# A nanobody against bacterial single-stranded DNA-binding protein

Our target was the single-stranded DNA-binding protein from Bacteria, possibly just one domain of it.

Target sequence: MNKWIGIGRLVSDAELQFTAGKGTAVAKFKIAIDDGYGEHKKTDFIPIILWGKSAENLSSYLTKGTQVAVSGKISTRSWDKQDGTKGYATEITADMYGGIKLLGGKKNKSSSPFDGGNFEEDINPVDDGDCPF

Starting nanobody: QVQLVESGGGLVQAGGSLRLSCAASGFTFSTSSLYWYRQAPGKEREWVAAILSGGGNPRYADSVKGRFTISRDNAKNTVYLQMNSLKPEDTAVYYCNVREPVSLDGYEEYWGQGTQVTVSA

Co-folded model of the target and the binder:
Amino acid sequence: MNKWIGIGRLVSDAELQFTAGKGTAVAKFKIAIDDGYGEHKKTDFIPIILWGKSAENLSSYLTKGTQVAVSGKISTRSWDKQDGTKGYATEITADMYGGIKLLGGKKNKSSSPFDGGNFEEDINPVDDGDCPF
Amino acid sequence: QVQLVESGGGLVQAGGSLRLSCAASGFTFSTSSLYWYRQAPGKEREWVAAILSGGGNPRYADSVKGRFTISRDNAKNTVYLQMNSLKPEDTAVYYCNVREPVSLDGYEEYWGQGTQVTVSA
Repeated sequence: MNKWIGIGRLVSDAELQFTAGKGTAVAKFKIAIDDGYGEHKKTDFIPIILWGKSAENLSSYLTKGTQVAVSGKISTRSWDKQDGTKGYATEITADMYGGIKLLGGKKNKSSSPFDGGNFEEDINPVDDGDCPF
Repeated sequence: QVQLVESGGGLVQAGGSLRLSCAASGFTFSTSSLYWYRQAPGKEREWVAAILSGGGNPRYADSVKGRFTISRDNAKNTVYLQMNSLKPEDTAVYYCNVREPVSLDGYEEYWGQGTQVTVSA
């Protein structure tokens, strides 16, 4: 079984690309996940890969500061470097169906007319049990 | 009922330009992602360009980047492909493709019948 679940905020806008030939959408982004308290707080930056229909439909919403829940699997890749050693990367491949849930607007102030420091969920009446749209 | 009608294809000399149009109806155009694909004889259909519903940066296959420009006119329900500096390898049937979101994880996909583009040496 290979399963990863996490909640975090995008550190930058997702990069949307399309594969040569078939034109399959892929969105790449990192999320910041905080752990701990006070001076012992630790932030992990987790690379996420999202494929296909979800990448297309969600990419415009996957912006810096957006909070998301991610369900997927840990994937590794390796390649041969020019110096004869191997390179490695570990990424989360989001589940093709239901692997991303938008949890609300940006945490950072967006200079909106809404209450300052408040989350923007009140203007986006999203129930915890509903799809973010 | 969804309808996609491509036009603007034809014969052009290498280095020339063409503008393709795809007129669309029967779906919510402004929220749909719009694509151009092409298929040369004996080859698989390949992606050329995309423009998403959010009006963000268009995307292009490496083989056409810098030469082709995709655009959309939501008032006319039309997507365009401006093709400049055409090469013989651009010869293909060009297809309009629409992906209309039906959920966060899914879309309905529609294809036009295609328009022929022929680039002579």

Every structure and every outcome in this talk was computed; nothing here was measured at the bench. Residues are numbered sequentially along each chain.

1. The first mutant was Ser33→Asn/Leu52→Phe. Ser33, in the nanobody's CDR1, made only slight contact with the target's Glu56, while Leu52, in CDR2, packed against the target's Leu16. The mutant was less likely to bind than the starting design, by the model, so the start remained the current lead. No reliable placement came out for either new side chain. Both are larger than the ones they replaced, and extra bulk may have fitted poorly here, though the pair can't be split.

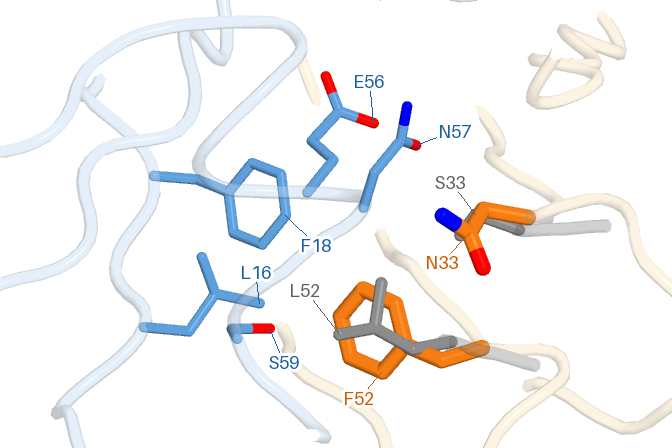
Close-up of Ser33→Asn/Leu52→Phe near the target's Leu16, Phe18 and Glu56, with old side chains in gray, new ones in orange and target residues in blue. In every panel, a dashed line is a polar contact in that particular model; the text goes by what most predictions agree on, which may be fewer bonds.

2. Next came Tyr35→Lys/Leu104→Glu. Tyr35, in CDR1, packed on the target's Phe18 and hydrogen-bonded to its Glu56. Leu104, in CDR3, packed on the target's Leu58. By the model, this mutant was far less likely to bind than the current lead, which stayed in place. The prediction no longer settled on a way of docking. One likely factor is that Glu104 put a negative charge where a greasy side chain had met a greasy partner.

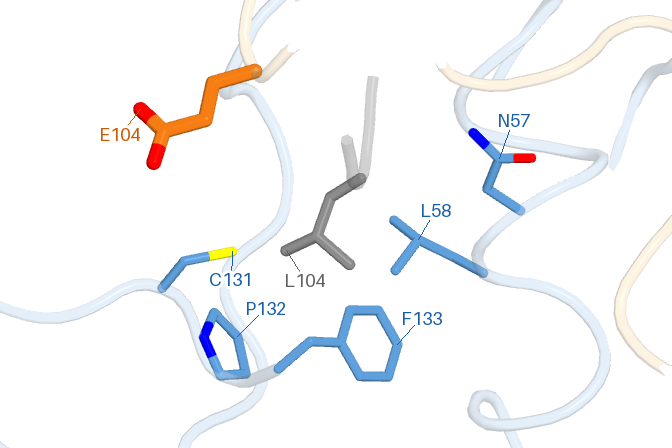
Close-up of Leu104→Glu, laid onto the earlier design's pose, with the target's Asn57, Leu58 and Phe133.

3. The third mutant stayed within CDR3: Leu104→Tyr/Asp105→Glu. Leu104 still packed on the target's Leu58. Its neighbor Asp105 hydrogen-bonded to the target's Ser54 and packed on Tyr97. Again the model called the mutant far less likely to bind, and the current lead held. Neither new residue had a trustworthy position. Glu keeps the charge of Asp but is longer, and Tyr is bigger than Leu, so size may have been the trouble at one site or both.

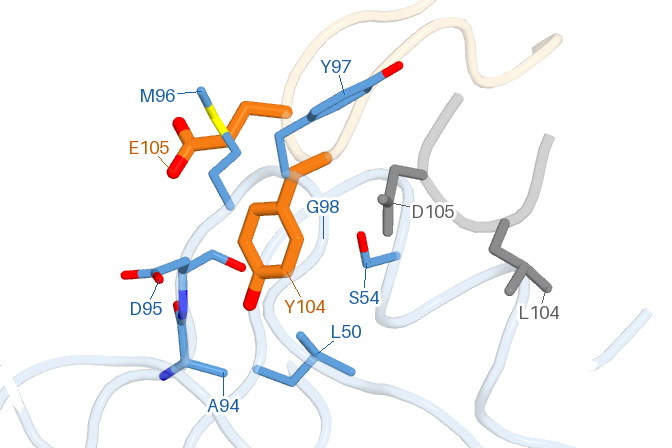
Close-up of Leu104→Tyr/Asp105→Glu, laid onto the earlier design's pose, with the target's Ser54, Met96 and Tyr97.

4. Then we had Ala50→Pro/Asp105→Asn. Ala50, in CDR2, packed on the target's Phe18, and Asp105 made the Ser54 and Tyr97 contacts just described. The result was a mutant far less likely to bind, by the model, than the current lead, so neither edit was kept. The predicted docking was lost here too. Pro is bulkier than Ala and may have sat badly against Phe18, but Asn105, which lacks Asp's charge, could equally have done the damage.

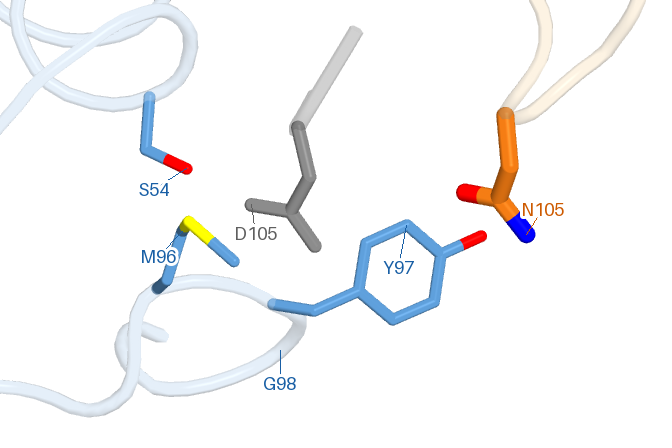
Close-up of Asp105→Asn, laid onto the earlier design's pose, with the target's Ser54, Met96, Tyr97 and Gly98.

5. Mutant five was Leu52→Trp/Tyr107→Phe. Leu52 packed on the target's Leu16 from CDR2, and Tyr107, late in CDR3, packed on the target's Lys53. Far less likely to bind, said the model, and the current lead was unchanged. The new side chains could not be placed with any confidence. Trp is much larger than Leu, which probably made it hard to fit against Leu16; what Phe107 contributed is unclear.

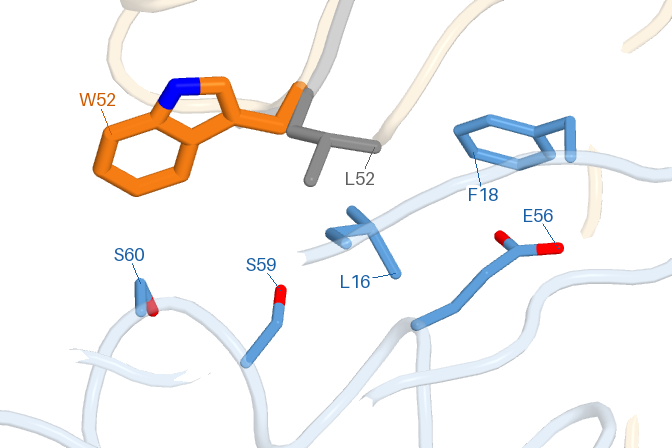
Close-up of Leu52→Trp, laid onto the earlier design's pose, with the target's Leu16, Phe18 and Glu56.

6. The sixth mutant was Gly106→Ser/Glu108→Asn, both in CDR3. Gly106 used its backbone to hydrogen-bond to the target's Asn57, whereas Glu108 had no lasting contact with the target. This mutant was more likely to bind than the starting design, by the model, and became the current lead with both edits carried forward. Ser106 kept the same backbone hydrogen bond, and Asn108 still touched nothing consistently. These contacts don't explain the gain.

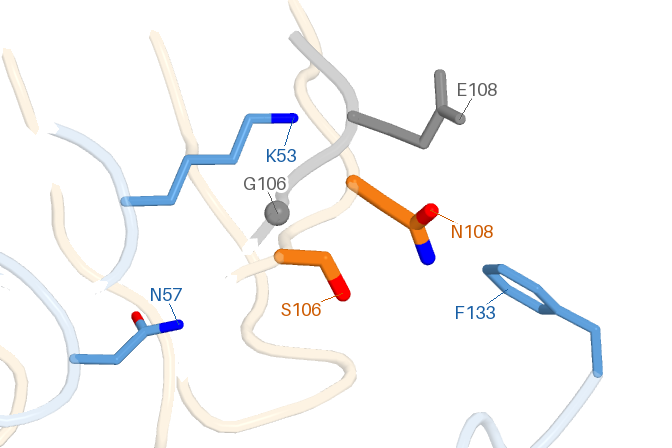
Close-up of Gly106→Ser/Glu108→Asn, with the target's Lys53, Asn57 and Phe133.

7. On that background came Arg59→Thr/Leu104→Ile/Ser106→Met. Arg59, in CDR2, packed on the target's Phe18 and its side chain hydrogen-bonded to the backbone of Leu16. Leu104 packed on Leu58 and, through its own backbone, hydrogen-bonded to Asn57, as did Ser106. The mutant was less likely to bind than the current lead, by the model, and was dropped. Ile104 and Met106 kept the contacts of the residues they replaced. Thr59 still packed on Phe18 but lost the hydrogen bond to Leu16, perhaps because it is so much shorter than Arg.

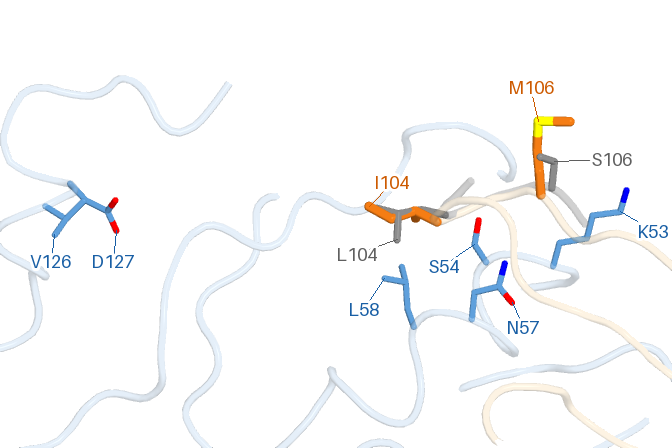
Close-up of Leu104→Ile/Ser106→Met, with the target's Lys53, Asn57 and Leu58.

8. Mutant eight was Leu104→Gly/Asp105→Asn. Leu104 had the Leu58 and Asn57 contacts we just saw. In the current lead, Asp105 packed on the target's Tyr97 and its side chain hydrogen-bonded to the backbone of Gly98. The model made this one far less likely to bind, so the current lead stood. No dependable docking emerged. Gly has no side chain to pack on Leu58, which may have mattered, though Asn105 changed at the same time.

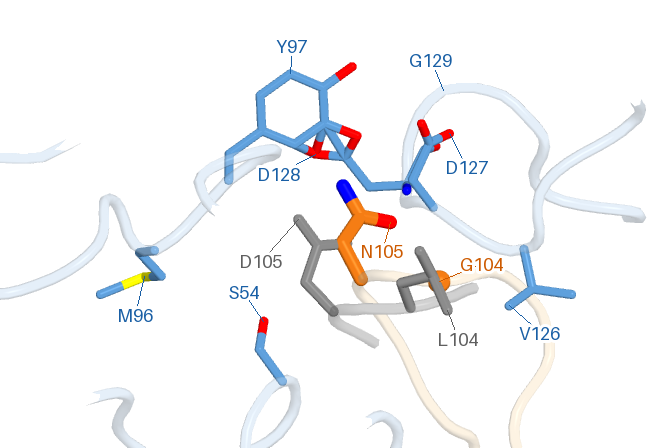
Close-up of Leu104→Gly/Asp105→Asn, laid onto the earlier design's pose, with the target's Ser54, Met96 and Tyr97.

9. Here the edits were Arg59→Trp/Tyr107→Pro. Arg59 held the backbone of the target's Leu16 and packed on Phe18; Tyr107 packed on Lys53. Compared with the current lead, the mutant was far less likely to bind, by the model, and neither edit was kept. Its contacts could not be read with confidence. Trp is bulky and uncharged, so it was probably a poor stand-in for Arg, but the share owed to Pro107 can't be separated.

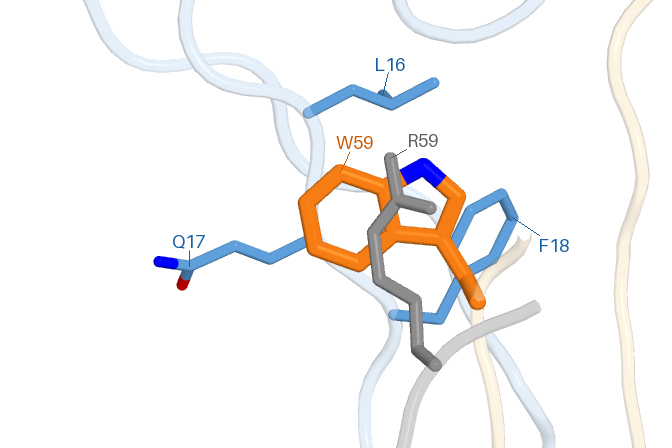
Close-up of Arg59→Trp, with the target's Leu16, Gln17 and Phe18.

10. The tenth mutant was Gly55→Asn/Leu104→Ala. Gly55, in CDR2, had no steady contact with the target. Leu104 packed on Leu58 and hydrogen-bonded to Asn57 through its backbone. By the model, the mutant was more likely to bind, and it took over as the current lead. Asn55 still made no steady contact. Ala104 gave up the hydrogen bond but packed on both Leu58 and Phe133. Elsewhere, the nanobody's Leu52 now reached Phe18, and its Pro101 reached Phe133. The smaller Ala may have allowed a closer fit, though Asn55 could share the credit.

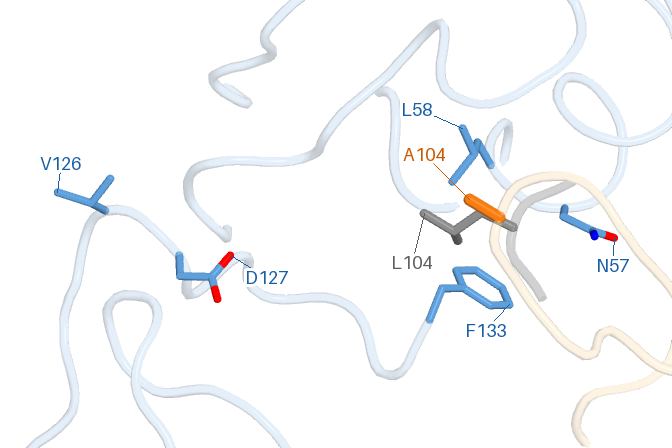
Close-up of Leu104→Ala, with the target's Asn57, Leu58 and Phe133.

11. Next up was Ser33→Arg/Ala50→Trp. Ser33 made its slight contact with the target's Glu56, and Ala50 packed on Phe18. This mutant proved far less likely to bind than the current lead, by the model, and was set aside. The predicted docking fell apart. Trp is far larger than Ala, and there may have been no room for it against Phe18; Arg33 can't be judged separately.

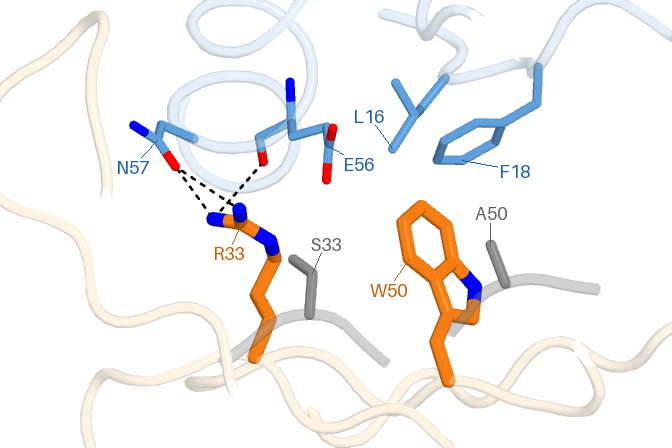
Close-up of Ser33→Arg/Ala50→Trp, with the target's Leu16, Phe18, Glu56 and Asn57.

12. Mutant twelve had three edits: Arg59→Ile/Arg99→Gln/Pro101→Lys. Arg59 made its usual contacts with Leu16 and Phe18. Arg99, in CDR3, packed on the target's Glu56 and formed a salt bridge with it, and Pro101 packed on Asn57 and Phe133. The model rated the mutant far less likely to bind, leaving the current lead as it was. None of the three could be placed reliably. Gln is uncharged and cannot form the salt bridge with Glu56, a probable part of the loss.

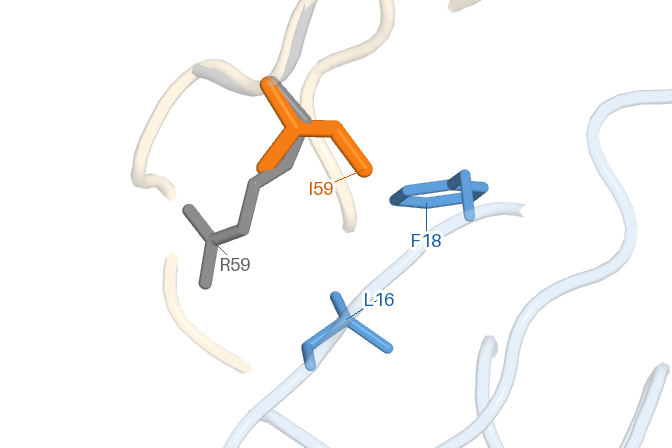
Close-up of Arg59→Ile, laid onto the earlier design's pose, with the target's Leu16 and Phe18.

13. Then came Leu52→Met/Gly56→Asn/Tyr107→Gly. Leu52 now packed on the target's Leu16, Phe18 and Glu56. Gly56, also in CDR2, had no steady contact, and Tyr107 packed on Lys53 and Glu56. The mutant was more likely to bind, by the model, and all three edits passed into the new current lead. Met52 kept all three of Leu52's partners, Asn56 still had none that lasted, and Gly107 kept only a slight touch on Lys53. Since contacts were held or lost, they don't account for the gain.

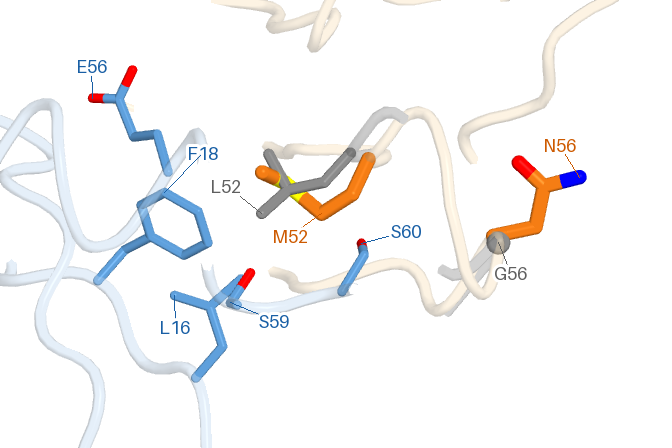
Close-up of Leu52→Met/Gly56→Asn, with the target's Leu16, Phe18 and Glu56.

14. The fourteenth mutant was Arg59→Glu/Pro101→Ile/Ser103→Asn. Arg59 and Pro101 had the contacts already described, and Ser103, in CDR3, hydrogen-bonded to the target's Asn57 through its backbone. It was far less likely to bind than the current lead, by the model, and went no further. Glu59 still packed on Phe18 but lost the hydrogen bond to Leu16's backbone. Ile101 kept Asn57 but exchanged Phe133 for Phe114. Asn103 held its backbone bond, and Ala104 gained one to Asn57. Swapping Arg's positive charge for a negative one probably hurt, but the three edits came together.

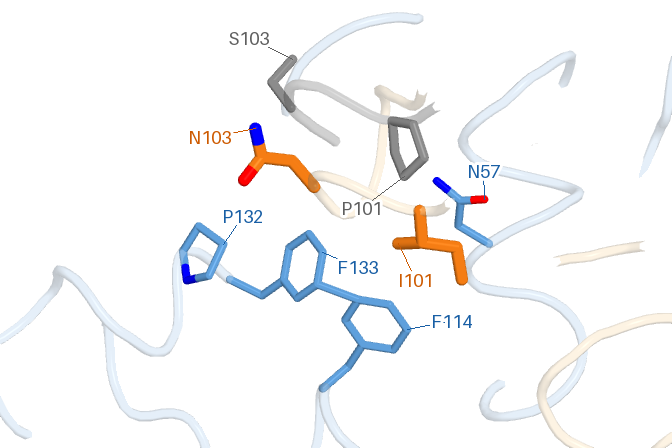
Close-up of Pro101→Ile/Ser103→Asn, with the target's Asn57, Phe114 and Phe133.

15. The last mutant was Pro101→Ile/Ser103→Gly. Pro101 packed on Asn57 and Phe133, and Ser103 made its backbone hydrogen bond to Asn57. Once more the model said far less likely to bind, and the current lead survived. Neither new residue had a dependable position. Ile is nonpolar, as Pro is, so a loss of greasy character is not an obvious cause, and the contacts don't settle which edit did the harm.

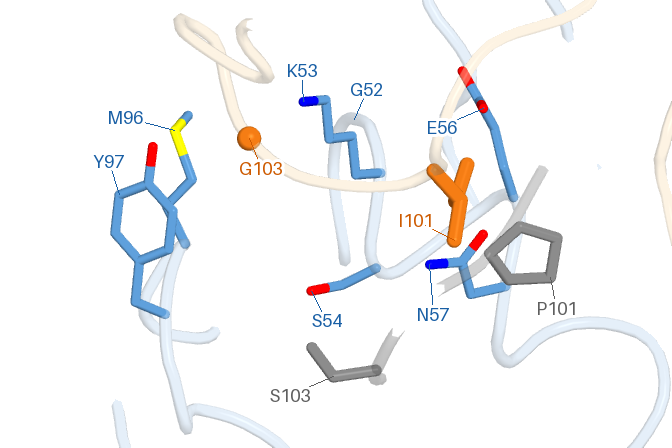
Close-up of Pro101→Ile/Ser103→Gly, laid onto the earlier design's pose, with the target's Lys53, Ser54, Glu56 and Asn57.

The best design was therefore the mutant from trial thirteen. It carried Leu52→Met, Gly55→Asn, Gly56→Asn, Leu104→Ala, Gly106→Ser, Tyr107→Gly and Glu108→Asn. By the model it was far more likely to bind than the start, with moderate confidence in its interface.

Final nanobody: QVQLVESGGGLVQAGGSLRLSCAASGFTFSTSSLYWYRQAPGKEREWVAAIMSGNNNPRYADSVKGRFTISRDNAKNTVYLQMNSLKPEDTAVYYCNVREPVSADSGNEYWGQGTQVTVSA

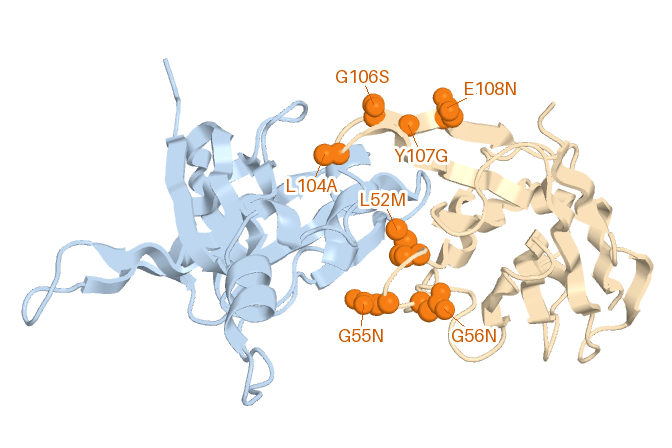
The whole final complex, with the target in pale blue, the nanobody in pale orange and the side chains that differ from the start as orange spheres.

So what did this target want from a binder, as far as the predictions go? They favored a compact, nonpolar CDR2 surface against Leu16 and Phe18: Ala at 50, and Leu or Met at 52, rather than anything bulkier. They favored keeping Arg59, since all four replacements came with losses, though always alongside other edits. Arg99 suited the negative Glu56, and Tyr35 suited Phe18; each was replaced only once, in company.

In CDR3, position 104 favored small and nonpolar: Ala came with a gain, while Glu, Tyr, Ile and Gly came with losses. Asp105, facing Tyr97 and Gly98, was best left alone, as both Asn and Glu came with large losses. The same caution covers Pro101 beside Asn57 and Phe133, and Ser103 with its backbone bond to Asn57. Position 107 didn't need its Tyr, since Gly came with a gain. Asn at 55, 56 and 108, away from steady contact, came only with gains, but its own share remains unknown.